# Mutational analysis of a minibinder against a LacI family regulator

Target, a LacI family DNA-binding transcriptional regulator from Pseudonocardiaceae: MVPTIRTDHTRPVAEVLGHLLDLGHRRIARVSGPTPLLHTQARTAALLEGCTAASIKPTIVEGDYSEEAGAKLTAALLRQPEPPTAILYDNDVMAVAGLAAAAELDIAVPDQLSLVAWDDSTLCRLASPALTTMSVDVHEFGLTVAESVLERIDGVPVTPRWSPTARYIPRGTTAPPPIQASSTRGPR

Starting design, a 63-residue minibinder: KKKRKELIAETLNMSRDFIDLLGVDKDRLIALLQPVLDNADDDDSREDIIDKFADVIDEFRNR

Modelled complex:
């Protein structure tokens, strides 16, 4: 069956990438969700397309949405010889864990490292600094689903619809990259 | 009543990539949504039913 409620993964990825490029970031990493998931694949394709257009290559590592993956993969990225200056996380839990991992490594957010969470939750608002997010209007999604359910109850053809597009919400975890963004020498 | 649970499930399956993205337990969400449709009065407008339905999804995801 063809999905009657579709999601655009391309525009939100292009939006967040555009913001990071406008800030001056060029070493961008992503901690993704599991690669068998369709939305993980769609976000990867969109990120690679946007990065290719900007003449950069992102570092993408596969997570599993867990706190443990967020912490471990963030630490591994930050220990590379040329660490990223910005990390995108495919969910809020991994991003919050990444923020904590950066703090344990004495890496200042946002001054030395920018972080963006996908999904705006209470965790993101309560984080310190509060996390910059890509936010989806879940109530609007609920309206969309309700309309489709009522069409099915009424026995009428179901209208093709789009789920809400995630939007960039800047908070305290994004800033321009540090002067030392192209160096592997250890700033703190 | 029986058909309504199935219609909710079919609709959520047609948005599966977005449901997976939100990390929502689909079976639990269906269980919360079915009473909205089952308890609707003849006096409830279409818009009232839609608003209640959306409120359940919003509260379920944001709790």
């Amino acid at each position: 069956m063809v999905p009657t409620i579709r999601t655009d993964h391309t525009r939100p990825v292009a939006e967040v990438l555009g913001h990071l490029l406008d800030l001056g970031h060029r070493r961008i990493a992503r901690v993704s969700g599991p690669t068998p998931l369709l939305h993980t694949q769609a976000r990867t394709a969109a990120l690679l397309e946007g990065c290719t257009a900007a003449s950069i290559k992102p570092t993408i590592v596969e997570g599993d949405y867990s706190e443990e993956a967020g912490a471990k993969l963030t630490a591994a990225l930050l220990r590379q010889p040329e660490p990223p200056t910005a990390i995108l996380y495919d969910n809020d839990v991994m991003a919050v864990a990444g923020l904590a991992a950066a703090a344990e490594l004495d890496i200042a957010v946002p001054d030395q490292l920018s972080l963006v969470a996908w999904d705006d939750s209470t965790l993101c608002r309560l984080a310190s600094p509060a996390l910059t997010t890509m936010s989806v209007d879940v109530h609007e999604f609920g309206l969309t689903v309700a309309e489709s359910v009522l069409e099915r109850i009424d026995g009428v053809p179901v209208t093709p619809r789009w789920s809400p597009t995630a939007r960039y919400i800047p908070r305290g975890t994004t800033a321009p990259p540090p002067i030392q963004a192209s160096s592997t020498r250890g700033p703190r | 009543k029986k058909k309504r649970k199935e219609l909710i499930a079919e609709t959520l399956n047609m948005s599966r990539d977005f449901i997976d993205l939100l990390g929502v337990d689909k079976d639990r969400l269906i269980a919360l949504l079915q009473p909205v449709l089952d308890n609707a009065d003849d006096d409830d407008s279409r818009e009232d039913i839609i608003d209640k339905f959306a409120d359940v999804i919003d509260e379920f995801r944001n709790r």

The site centred on the target helix spanning Val138 to Asp154, flanked by the N-terminal segment, His39, Arg43 and loops carrying Trp118, Asp119 and Pro164. The binder approached it mainly with helices 1 and 3. All structures and binding outcomes here were computed, and none rests on an affinity measurement.

## 1. Asp58Asn

The binder mutation Asp58Asn ranked better than the starting design. Both side chains, on helix 3, lay against target His139, so the contacts did not explain the gain. Because the two are similar in shape, removal of the negative charge was a plausible cause. This design became the running best.

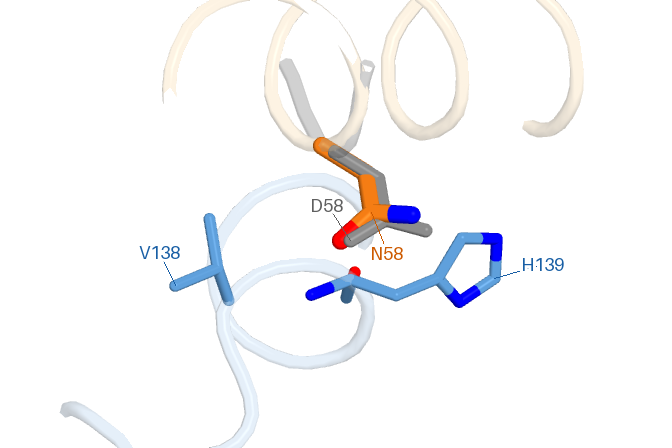
Asp58Asn beside target Val138 and His139, with the old side chain in gray, the new one in orange and target residues in blue. Dashes in these pictures mark polar contacts in a single prediction; a bond that most other predictions lack is treated as absent in the text.

## 2. Phe53His

Phe53His was predicted to weaken binding greatly and was discarded. In helix 3, the phenylalanine had covered target Val145, Ala146 and Val149, whereas the variant could not be placed reliably on the target. A smaller, polar ring probably suited this hydrophobic patch poorly.

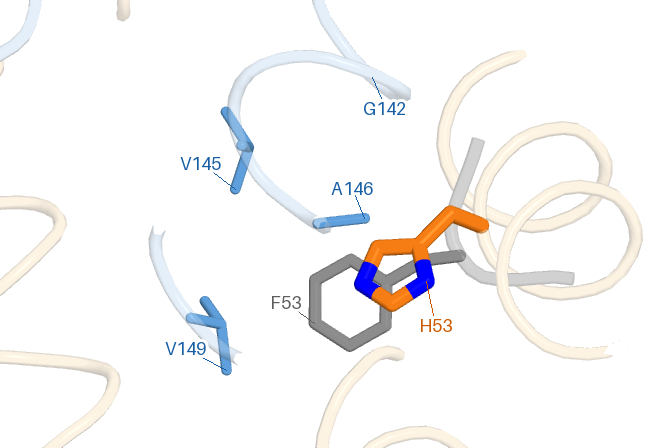
Phe53His overlaid on the earlier pose, with target Gly142, Val145, Ala146 and Val149.

## 3. Thr11Trp

With Thr11Trp, the design ranked far below the running best. The helix 1 threonine had fitted against target Val145, Ser148 and Val149 while hydrogen-bonding to Arg152. No dependable binding mode emerged with tryptophan, which was probably too bulky for this close approach and lacked the hydroxyl. Thr11 was retained.

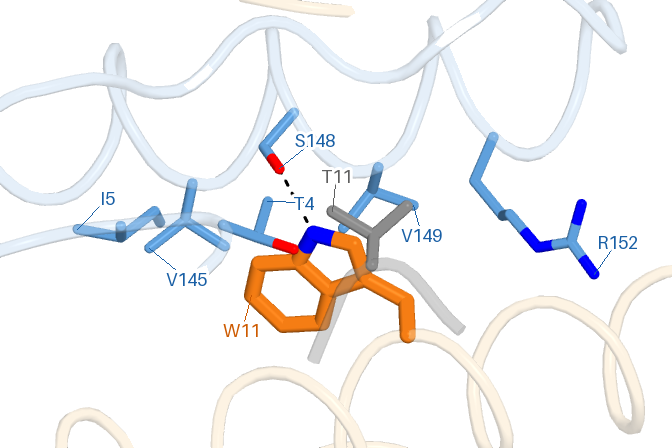
Thr11Trp among target Thr4, Ile5, Val145, Ser148, Val149 and Arg152.

## 4. Arg4Met

Arg4Met was predicted to impair binding severely and was dropped. Near the start of helix 1, the arginine had only grazed target Ile153, yet without it the placement of the binder became uncertain. So slight a contact did not account for the loss.

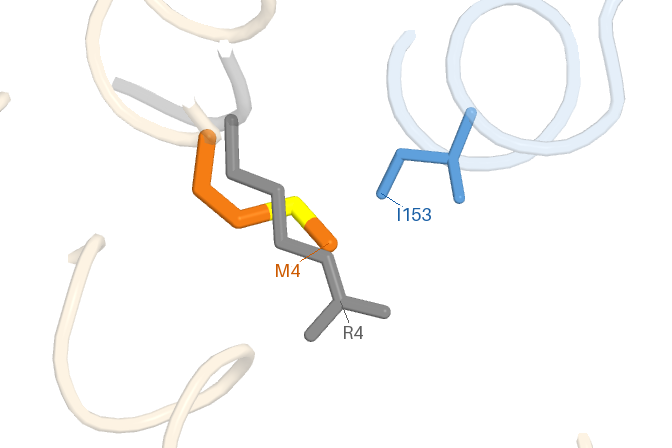
Arg4Met near target Ile153.

## 5. Ala54Val

Ala54Val ranked lower, and alanine was kept. Both residues met target His139, Gly142 and Leu143 from helix 3. In the variant, binder Arg61 made additional contact with target Asp119, but binder Asp55 lost its hydrogen bond to His139. The branched valine may have crowded a spot where the target's glycine let the helices approach closely.

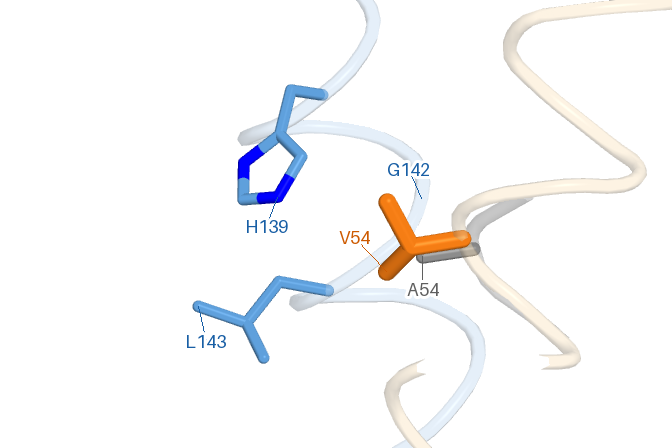
Ala54Val facing target His139, Gly142 and Leu143.

## 6. Leu21Glu

Leu21Glu was predicted to strengthen binding. The leucine, late in helix 1, had rested against target His39 and Arg43. Glutamate preserved those contacts and added a salt bridge to Arg43 and a hydrogen bond to Trp118, suggesting that a carboxylate matched this polar, basic edge better than a hydrocarbon did. The mutation joined Asn58 in the running best.

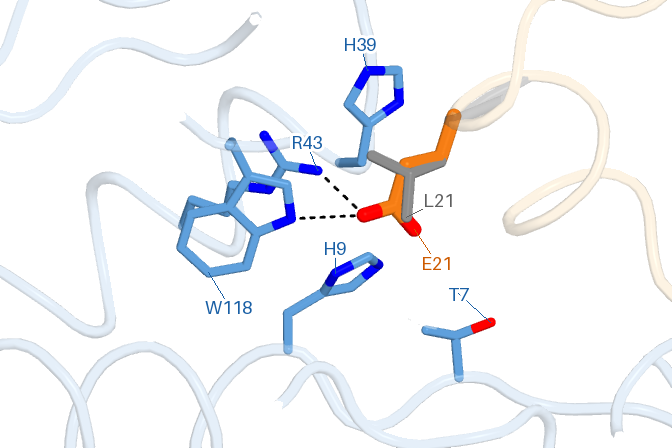
Leu21Glu with target Thr7, His9, His39, Arg43 and Trp118.

## 7. Glu21Phe/Phe53Asp

The double mutant Glu21Phe/Phe53Asp ranked much worse and was rejected. It yielded no trustworthy complex. Phenylalanine at binder position 21 could not reproduce the polar bonds to target Arg43 and Trp118, while aspartate at 53 put a charge where a ring had covered Val145, Ala146 and Val149. Either could have been damaging, and their effects were not separated.

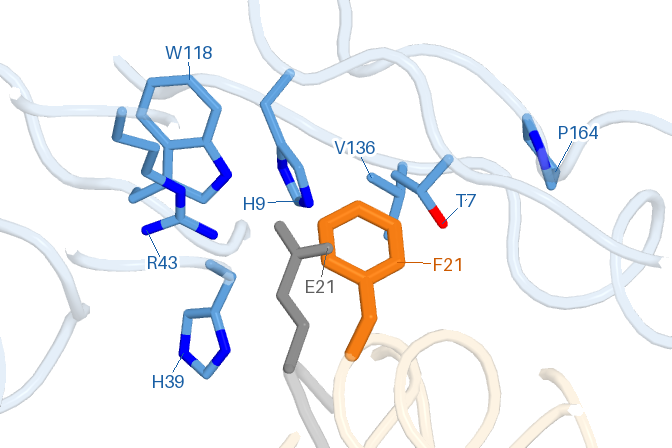
Glu21Phe overlaid on the earlier pose, with target Thr7, His9, His39, Arg43, Trp118, Val136 and Pro164.

## 8. Asp17Asn

Much weaker binding was predicted for Asp17Asn, which was not adopted. The helix 1 aspartate had hydrogen-bonded to target His9, and the asparagine variant had no well-defined position on the target. Since asparagine has a similar shape and can also form hydrogen bonds, the charge itself may have mattered here.

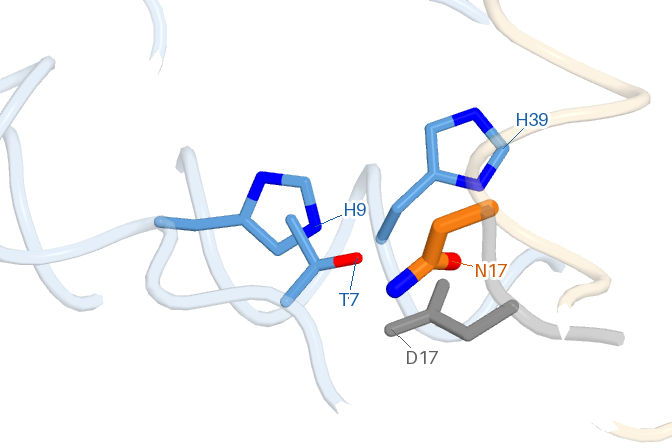
Asp17Asn near target Thr7, His9 and His39.

## 9. Glu10Gly

Glu10Gly ranked worse, leaving the running best unchanged. Although binder Glu10 had formed a salt bridge with target Arg152 in the starting design, their contact was now marginal, as was that of the glycine. The cost may instead have reflected glycine's tendency to destabilize helices, or a loss of longer-range attraction to the arginine.

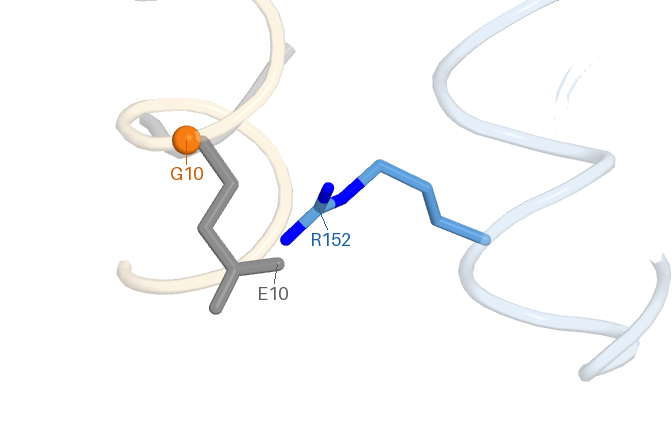
Glu10Gly beside target Arg152.

## 10. Arg4Gln/Arg46Gln

Together, Arg4Gln/Arg46Gln were predicted to weaken binding sharply, and both arginines were retained. Binder Arg4 had just brushed target Ile153, while Arg46, in helix 3, had lain along Leu150 and formed a salt bridge with Asp154. The variant was not docked with confidence. Losing that bridge may have contributed, but replacing Arg4 alone had already been very costly in design 4.

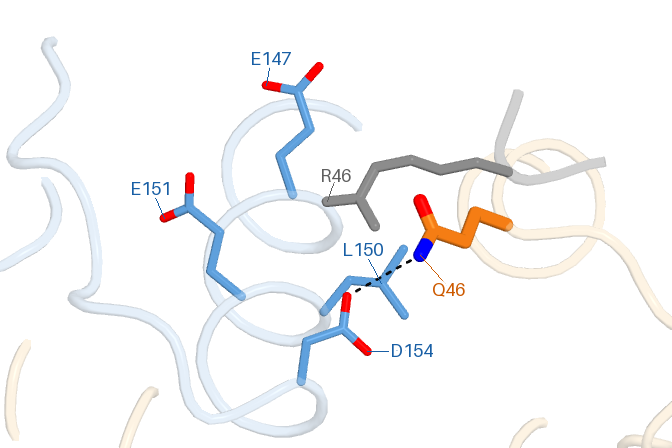
Arg46Gln with target Glu147, Leu150, Glu151 and Asp154.

## 11. Leu12Ile

Leu12Ile ranked far lower and was set aside. The helix 1 leucine had sat against target Val145, which isoleucine scarcely reached. Binder Met14, Glu21 and Leu22 also lost contact with target Thr4, Arg43 and Phe141, respectively. Moving the side-chain branch nearer the backbone apparently disturbed the seating of the helix, despite unchanged size and similar hydrophobicity.

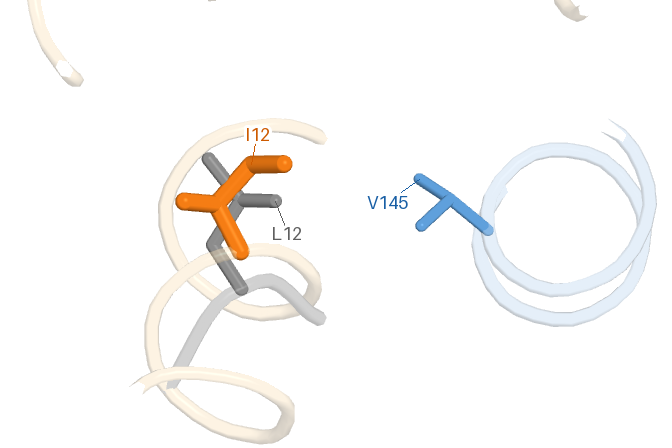
Leu12Ile beside target Val145.

## 12. Leu7Phe/Phe18Lys

The design carrying Leu7Phe/Phe18Lys, both in helix 1, was predicted to bind more tightly. Phe7 kept the leucine's contacts with target Arg152 and Ile153. Phe18 had touched target Val136, Phe141, Ser163 and Pro164, whereas lysine lay along Thr7 and Phe141 and hydrogen-bonded to the Pro164 backbone. Lysine can offer its hydrocarbon stem to a ring and its amine to a carbonyl, which may have suited this spot. Neither mutation could be credited alone, and both were carried forward.

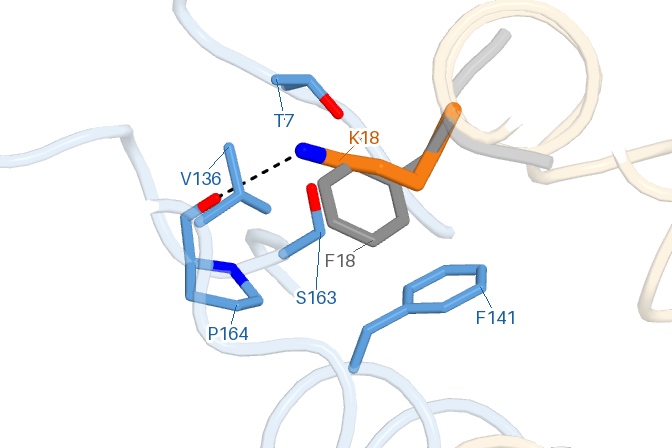
Phe18Lys with target Thr7, Val136, Phe141, Ser163 and Pro164.

## 13. Asn58Leu

Asn58Leu left the ranking essentially unchanged, so asparagine stayed. Leucine maintained the contact with target His139 and also reached Val138, while binder Met14 gained contact with target Met1. These additions brought no clear benefit. Position 58 seemed to accept either a polar or a nonpolar uncharged residue.

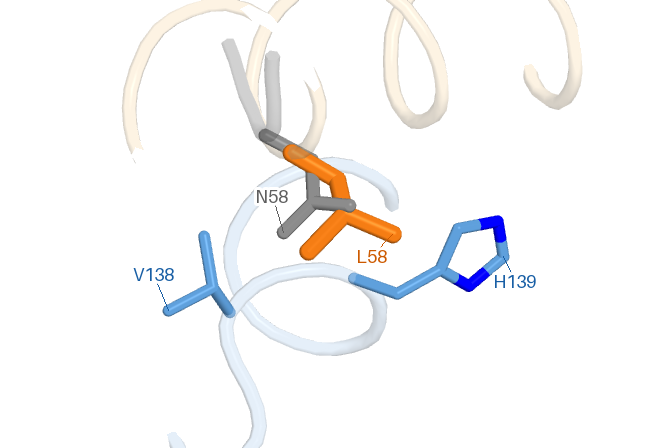
Asn58Leu next to target Val138 and His139.

## 14. Arg61Glu

A large impairment of binding was predicted for Arg61Glu, and it was abandoned. Near the end of helix 3, the arginine had paired with target Asp119 and leaned on Val138. No reliable arrangement was found for the glutamate variant, probably because it set one negative charge against another.

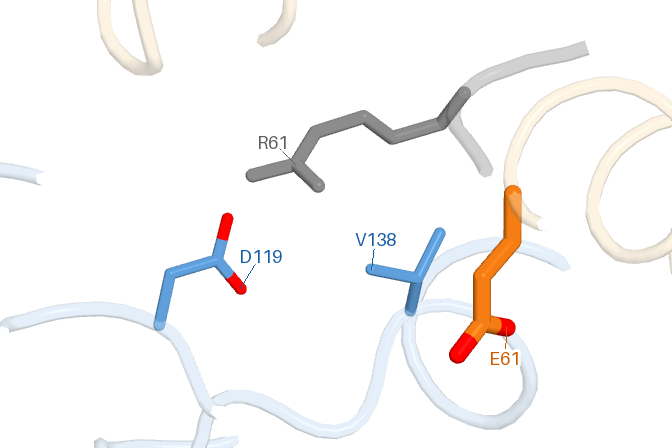
Arg61Glu overlaid on the earlier pose, with target Asp119 and Val138.

## 15. Ser15Ala/Arg61Tyr

Ser15Ala/Arg61Tyr ranked far higher and became the running best. In helix 1, alanine occupied the serine's place against target Ile5 and Phe141, a nonpolar setting likely to favor a methyl group over a hydroxyl. Tyr61 replaced the salt bridge to target Asp119 with a hydrogen bond and still contacted Val138, so a positive charge was not required there. Elsewhere, binder Asp17 gained contact with target Thr7, and Glu21 lost its close packing with Arg43 but kept the salt bridge. The share of each mutation remained unresolved.

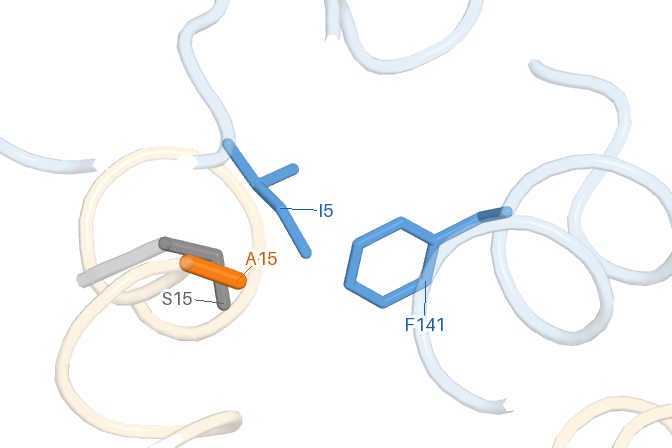
Ser15Ala against target Ile5 and Phe141.

## 16. Ile19Val/Asn58Glu

Ile19Val/Asn58Glu was predicted to bind more weakly, and neither mutation was kept. In helix 1, the shorter valine almost lost the isoleucine's contact with target Phe141. Glu58 still touched target His139 but lacked the hydrogen bond that Asn58 by now made to its backbone. Binder Leu22 gained contact with target Val136. The result fitted both poorer hydrophobic packing and the earlier disadvantage of an acid at 58, without distinguishing them.

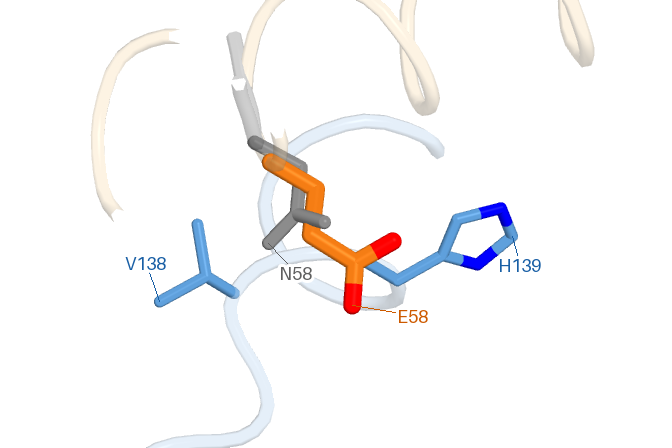
Asn58Glu beside target Val138 and His139.

## 17. Phe53Tyr

Phe53Tyr ranked much worse, and phenylalanine was preserved. Both rings contacted target Ala146 and Val149, but the hydrogen bonds from binder Thr11 to Arg152 and from Asn58 to the His139 backbone disappeared. Contacts gained by binder Met14 with target Val158, and by Glu21 with Arg43 and Trp118, did not compensate. The added hydroxyl probably fitted poorly in this nonpolar patch and shifted the binder, in keeping with the other polar replacements at 53.

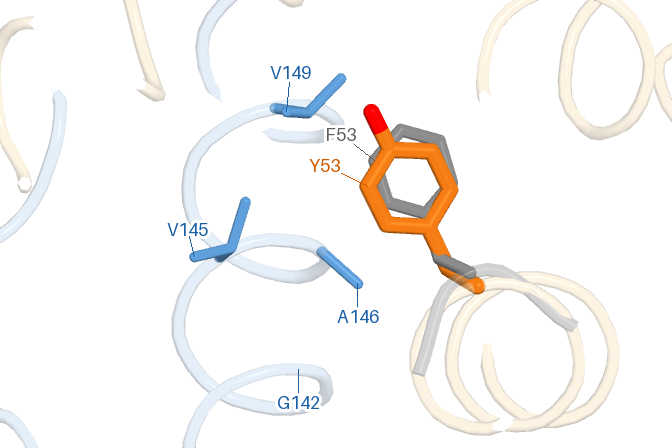
Phe53Tyr over target Gly142, Val145, Ala146 and Val149.

## 18. Asn58Leu

In the new background, Asn58Leu again ranked about level with the running best and was not adopted. Leucine gave up the hydrogen bond to the target His139 backbone, still touched that residue and added contact with Val138. Either the exchange was roughly even or neither interaction mattered much.

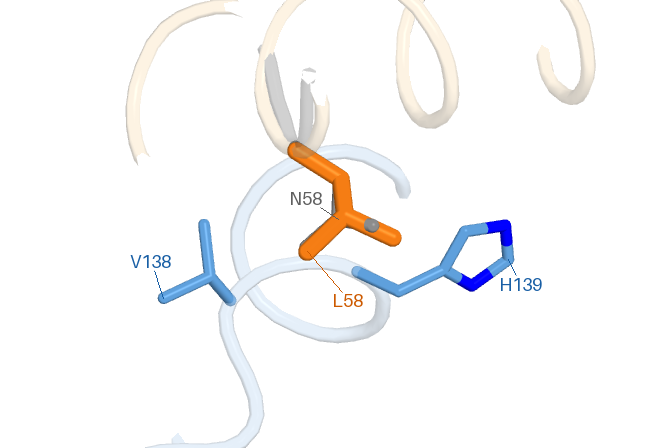
Asn58Leu with target Val138 and His139.

## Final design and the preferences of the site

The best design overall was design 15, which had accumulated Leu7Phe/Ser15Ala/Phe18Lys/Leu21Glu/Asp58Asn/Arg61Tyr. It ranked far above the starting design, and its interface was predicted with confidence.

Final sequence: KKKRKEFIAETLNMARDKIDELGVDKDRLIALLQPVLDNADDDDSREDIIDKFADVINEFYNR

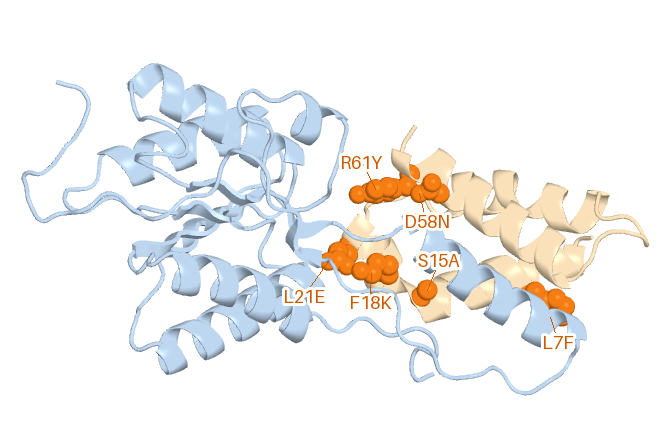
The final complex, with the target in pale blue, the binder in pale orange and side chains differing from the start as orange spheres.

The predictions favored a closely fitted, largely nonpolar centre along target Phe141, Gly142, Val145, Ala146 and Val149. On the binder, this meant phenylalanine at 53, leucine at 12, a compact threonine at 11 that also bonded to target Arg152, and a small alanine at 54. Ala15 and Ile19 against target Phe141 fitted the same pattern, though neither was tested alone.

Around this centre, the predictions favored matched polar groups: binder Asp17 at target His9, Glu21 at Arg43, an uncharged residue at 58 beside His139, and a hydrogen-bond donor at 61 facing Asp119. Tyr61, Lys18 and Phe7 each entered as part of a favorable pair. Arg4 was also preferred, for reasons its contacts did not reveal.

The changes to avoid, according to the predictions, were polar groups at binder position 53, added bulk at 11 or 54, isoleucine at 12, glycine at 10, loss of charge at 4 or 17, and acids at 58 or 61.